User: The target is YbgC, a bacterial acyl-CoA thioester hydrolase.

Target sequence: MSERHRFDVRVYYEDTDAAGIVYHANYLKFAERARTEMLRALGLDQETLARCCGVRFVVRRCRAEFLAPARLDDRLTVETAIRRIRGARMWLQHEVWAAGRHVAELEVEIVAIDANMRPVRMARVPILAPLAAAAGDAAEVRRGEDPEWIR

The starting design is a 91-residue minibinder: MEIKFPVRIGNAVLAIRIAIEDGRLSFEYEVLNLEEASGEVYDQSPEFYLELFKEIKKFVESNKLSEEEKEELEEVLEEALKEAYEALKKR

Predicted structure:
């Protein structure tokens, strides 16, 4: 539902510039790790998806807002929420916090694909179907006409 | 300030948007030809970010920006671009 998954990241030297400030690019990597761990907690680790079902995720779009710096030795919390699943697409939001301070926000669109790089509807992949249904997107409701998700 | 430009990484073509408003950096990319891309756009590709920021640096160093735009962008992105290059070059 709207439960947010939390993933903690300690900032190390390798994550920072010479002044001890986290590189902007690393927030994208922190978000990637966070969504990987969110999916793993749901039993959907990406190696299993690829081996079992021939499905992988690709990033189609990413938007990042950098609101405040984070520093060496900060403990960051990345909160991840699935905002929507439609067909082969999943939209996620990541919020990065340092001790309650909002450091960055990311919106990411990923696409489920098969071995031929063709989109795969998540509702039709058995181990992904429960996730698609929980996010309000099932095969018969993907057209957006079901009253219960309008609220 | 807002700039938009394309970048090619392997077979993938990306539309890049960088904006600086009130001292805040906004960064966005979109893969325009997903069906022609391959492993370079997988969610776990480690070289993607290095190649992405290398192409952004090349754009910033071009003569397509005003000196003021170049300074503003370099001030915000310079640290990330420098450290990405140094990590890539490994001393």

Where does it sit?

Expert: Its third strand pairs with the target strand running through R60 to F66, while its helices lie near target H24, L28, V58 and M117. Every structure and effect on binding here is computed, not measured. Each design is compared with the incumbent, the best so far.

User: The first mutations are V31L and D43G. Binder V31 shares a backbone hydrogen bond with target R60. D43, in helix 1, forms a salt bridge with target R35, bonds to F57's backbone and lies near the like-charged E32. Is the target held more firmly?

Expert: No, just as firmly in the prediction. Leucine keeps the R60 bond, while glycine only grazes target E32. D43's contacts seem dispensable, though the mutations could offset each other.

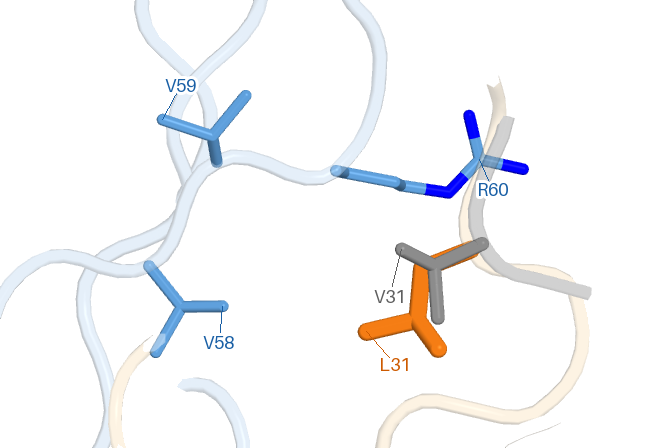
V31L beside target V58, V59 and R60, with the old side chain gray, the new one orange and target residues blue. These views use one predicted model apiece and draw its polar contacts as dashes; only those that persist from model to model count as bonds in the text.

User: Binder Y49, in helix 2, rests on target L28 and K29, and E79, in helix 3, sits against target D17. Do Y49I and E79K make a better or worse binder?

Expert: Neither; predicted binding stays comparable. Isoleucine covers the same residues, and lysine touches target Y23. Removing the like-charge pairing with D17 brings no evident gain in this combination.

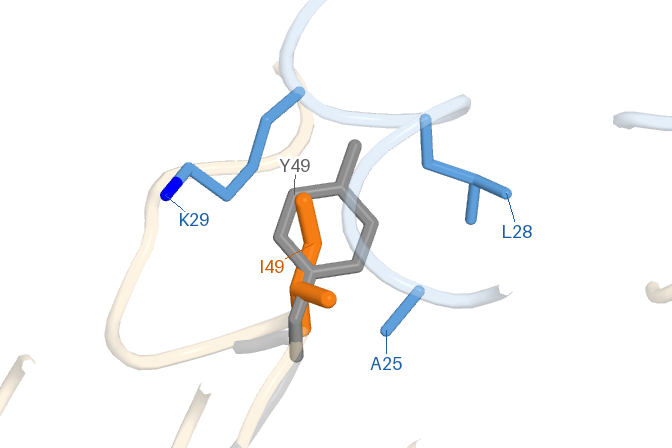
Y49I with target A25, L28 and K29.

User: Binder R24, on strand 3, touches target L67. With R24V and E79F, again replacing the glutamate beside target D17, does the binder attach better?

Expert: No, it is predicted to attach about as before. Valine touches target E65 and L67, and phenylalanine meets D17 and Y23. Both positions appear tolerant.

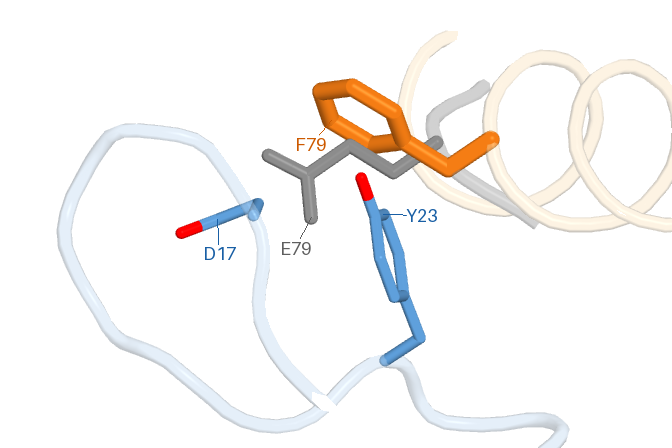
E79F near target D17 and Y23, with the old binder laid onto the new pose.

User: Binder Y29, on strand 3, lies against target V59 and C62 and bonds to C62's backbone. Is Y29R, together with D43G at the bridge to target R35, likely to hurt?

Expert: Yes, it likely hurts badly, and the prediction offers no reliable placement for the binder. D43G was tolerated earlier, so suspicion falls on putting a charge against a largely nonpolar patch, although Y29R is not isolated here.

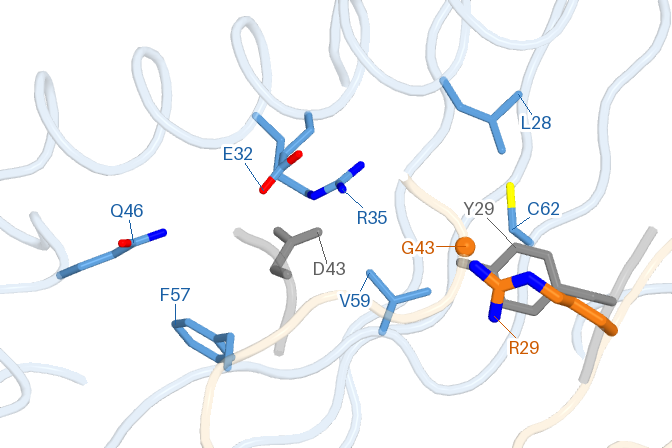
Y29R and D43G with target residues including R35, V59 and C62.

User: Binder E30, also on strand 3, forms a salt bridge with target R60. Is E30Y a predicted improvement on the incumbent?

Expert: No, roughly equal. Tyrosine hydrogen-bonds to target R60 and D146 and touches R61, P147 and I150. These contacts may simply make up for the lost salt bridge.

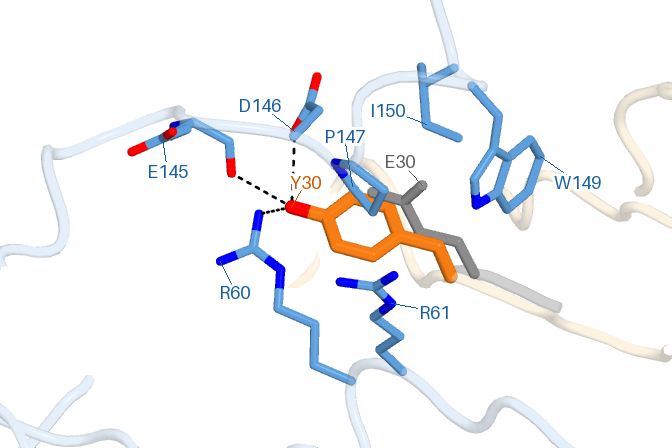
E30Y among target R60, R61, D146, P147 and I150.

User: Binder A80, in helix 3, only brushes target H24. Does A80G leave the target more firmly bound?

Expert: No, the modelled grip is unchanged. Glycine grazes target A25, and the alanine's methyl group probably contributed little.

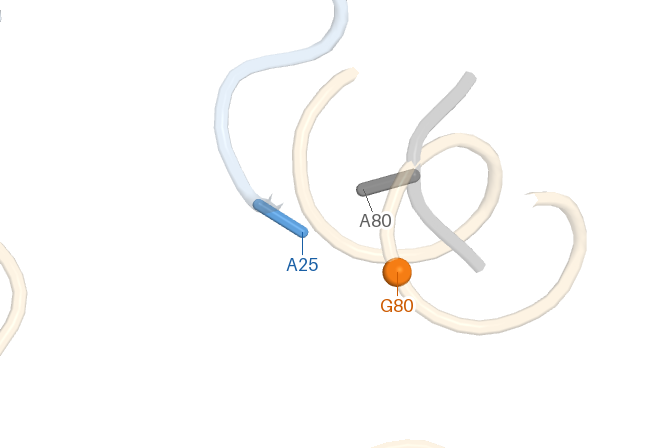
A80G near target A25, with the old binder laid onto the new pose.

User: D43E lengthens the binder side chain that bridges to target R35. Better binder or worse?

Expert: Neither, by prediction. Glutamate makes no lasting contact with the target, which again suggests that this salt bridge is dispensable.

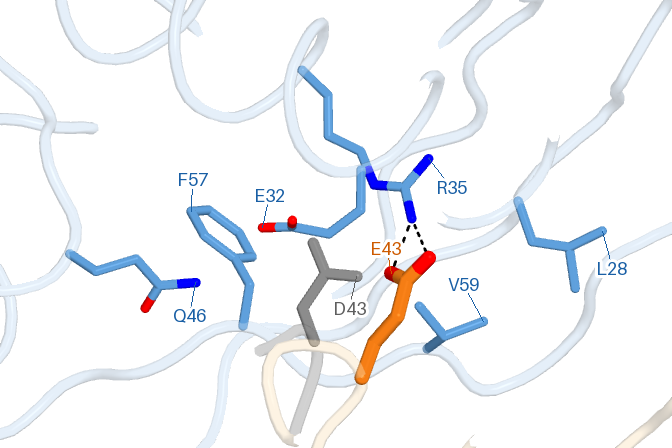
D43E with target E32, R35, F57 and V59.

User: Binder E28, on strand 3, bridges to target R61 and touches R63, while V31 lies against R60. After E28D and V31W, does it attach better?

Expert: No, it is predicted to attach far less well. The pose shifts, yet aspartate bridges to both R61 and R63, and tryptophan keeps the R60 backbone bond. Those contacts don't explain the drop. Tryptophan's bulk may disturb the fit, but either mutation could be responsible.

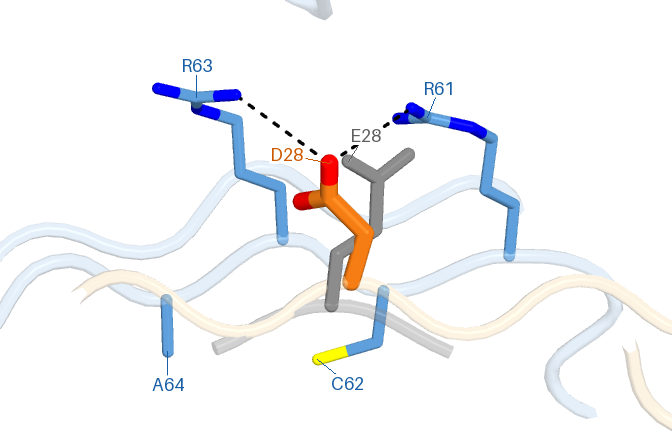
E28D with target R61, C62, R63 and A64.

User: Binder L34, in a loop, rests on target V58 and V111, and V76, in helix 3, skims target H24. Are L34P and V76E likely to hurt?

Expert: Yes, they likely do. Neither new residue keeps a steady target contact, and the binder shifts. Losing leucine's hydrophobic contact is a plausible cause, though the added charge may also matter.

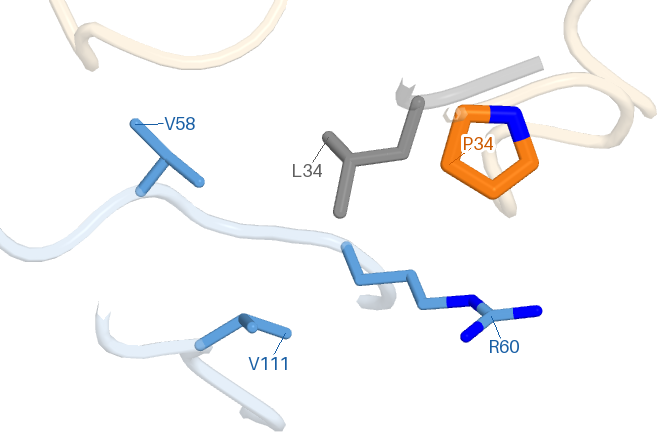
L34P with target V58, R60 and V111.

User: Next come E30P, at the bridge to target R60, and E83M, where helix 3 touches target Y23. An improvement?

Expert: No, a large predicted step backward, with no trustworthy pose. Proline lacks a backbone NH and fits strands poorly, so it may disrupt the pairing, but E83M's share is unknown.

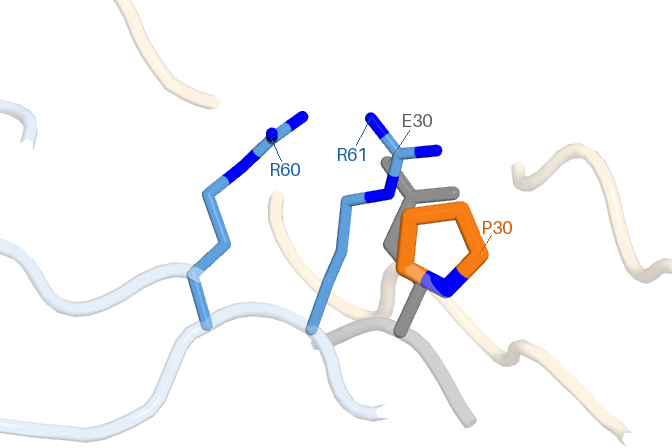
E30P beside target R60 and R61.

User: Y29A removes the binder ring lying against target V59 and C62. Is the target held more firmly?

Expert: No, less firmly in the prediction. The backbone bond to C62 survives, but the side-chain contacts vanish and the pose shifts. Strand pairing alone apparently cannot replace the ring.

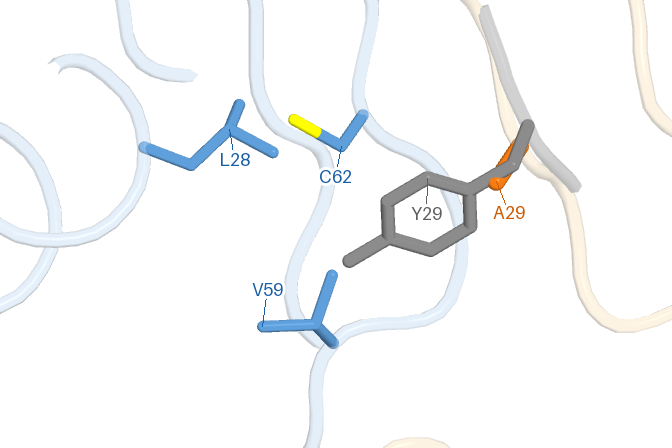
Y29A with target L28, V59 and C62.

User: Y29V puts a branched side chain at that same spot. Better binder or worse?

Expert: A worse one, as modelled. Again only the backbone bond to target C62 remains, and the binder moves. Valine suits strands but probably lacks the reach to fill this space.

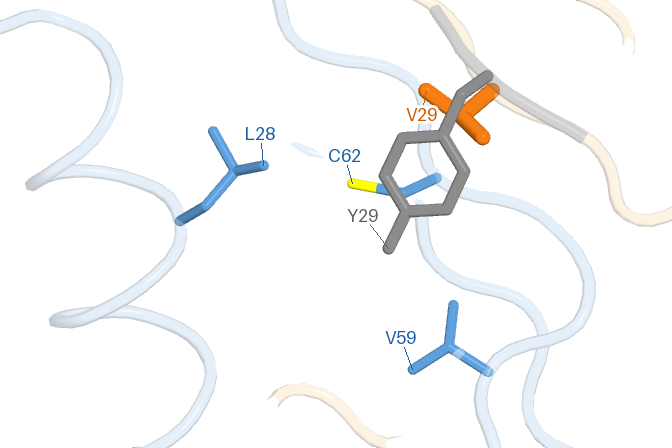
Y29V with target L28, V59 and C62.

User: Binder S26, on strand 3, hydrogen-bonds to target E65. Does the binder attach better after S26F?

Expert: No, it is expected to attach less well. Phenylalanine lies against target R63 and E65 without that bond. The bond also disappeared in the R24V and E79F design at no clear cost, so a bulky ring between charged residues may be the greater problem.

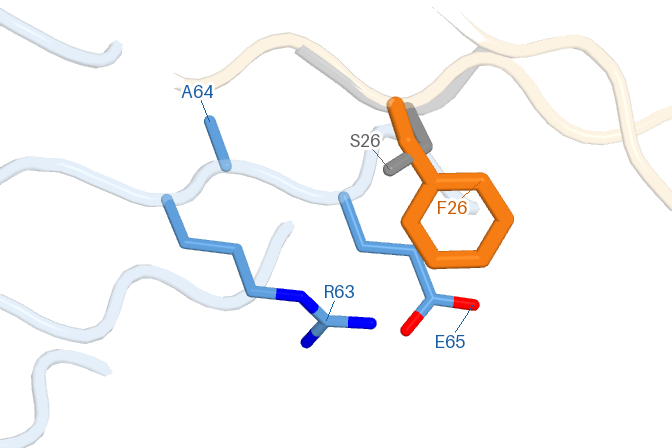
S26F with target R63, A64 and E65.

User: E30I gives up the bridge to target R60, and A80M enlarges the binder residue brushing target H24. Is that likely to hurt?

Expert: No, it should actually help, according to the prediction, and this design becomes the incumbent. Isoleucine nestles against target R60, R61, W149 and I150, and methionine rests on H24. Binder K4 and E28 also reach W149, as they did with E30Y. Isoleucine's strand preference and nonpolar surface may help, but neither mutation can take the credit alone.

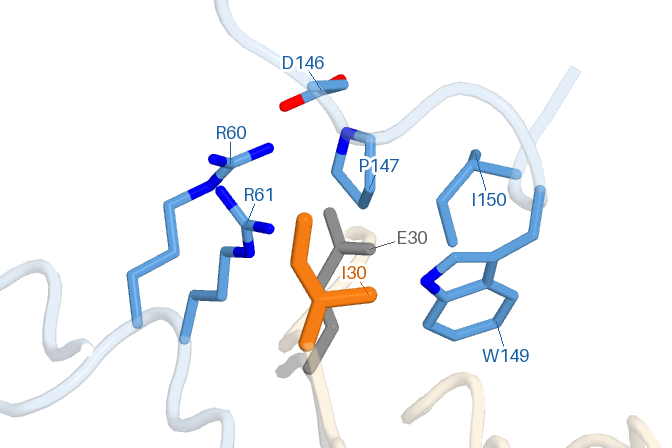
E30I among target R60, R61, W149 and I150.

User: With both mutations carried forward, binder G39, in helix 1, has only a glancing contact with target M117. Is G39P a predicted improvement?

Expert: Yes, an improvement, and the new incumbent. Proline sits against M117, offering a nonpolar ring and perhaps stiffening the backbone. Elsewhere, binder E79 gains a hydrogen bond to target H24's backbone while M80 loses its H24 contact, so the benefit may not be purely local.

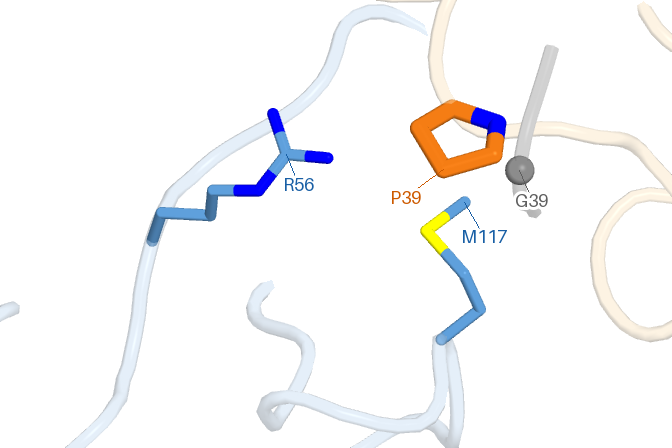
G39P with target R56 and M117.

User: In this incumbent, Y29 touches target C62, and the binder's loop residue Q44 hydrogen-bonds to target R35 and touches V59. Do Y29L and Q44M leave the target more firmly bound?

Expert: No, less firmly by prediction. Leucine keeps only the backbone bond to C62, and methionine keeps V59 but loses the R35 bond. This fits the other replacements of Y29, though Q44M may contribute.

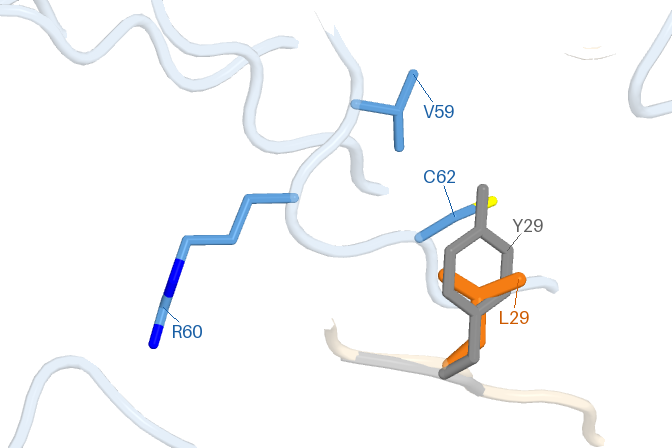
Y29L with target V59, R60 and C62.

User: Which design comes out best overall?

Expert: The one carrying E30I, G39P and A80M. It has a confidently modelled interface and is predicted to bind far better than the start.

Final sequence: MEIKFPVRIGNAVLAIRIAIEDGRLSFEYIVLNLEEASPEVYDQSPEFYLELFKEIKKFVESNKLSEEEKEELEEVLEEMLKEAYEALKKR

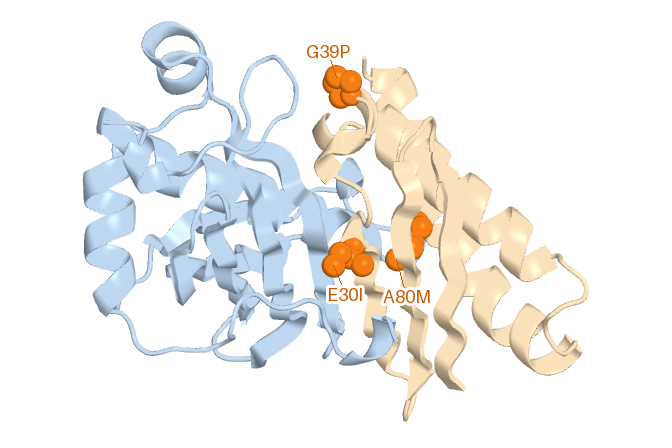
The whole final complex, with the target pale blue, the binder pale orange and side chains that differ from the start as orange spheres.

User: What does this target want from a binder?

Expert: The predictions favor a strand whose backbone pairs with target R60, C62, A64 and F66 through binder positions 31, 29, 27 and 25. Along it, they favor tyrosine at 29 against target C62 and a small polar residue at 26 facing E65. Isoleucine at 30, reaching target W149 and I150, is favored in combination with methionine at 80. Beyond the strand, proline at 39 suits target M117, and leucine at 34, against V111, seems worth keeping.

Binder positions 24, 43, 49 and 79 appear more forgiving, and the starting salt bridges to target R35 and R60 look replaceable. The predictions disfavor smaller side chains at 29 and phenylalanine at 26. Arginine at 29, proline at 30 or 34, and tryptophan at 31 with aspartate at 28 also look risky, though that evidence comes only from paired mutations.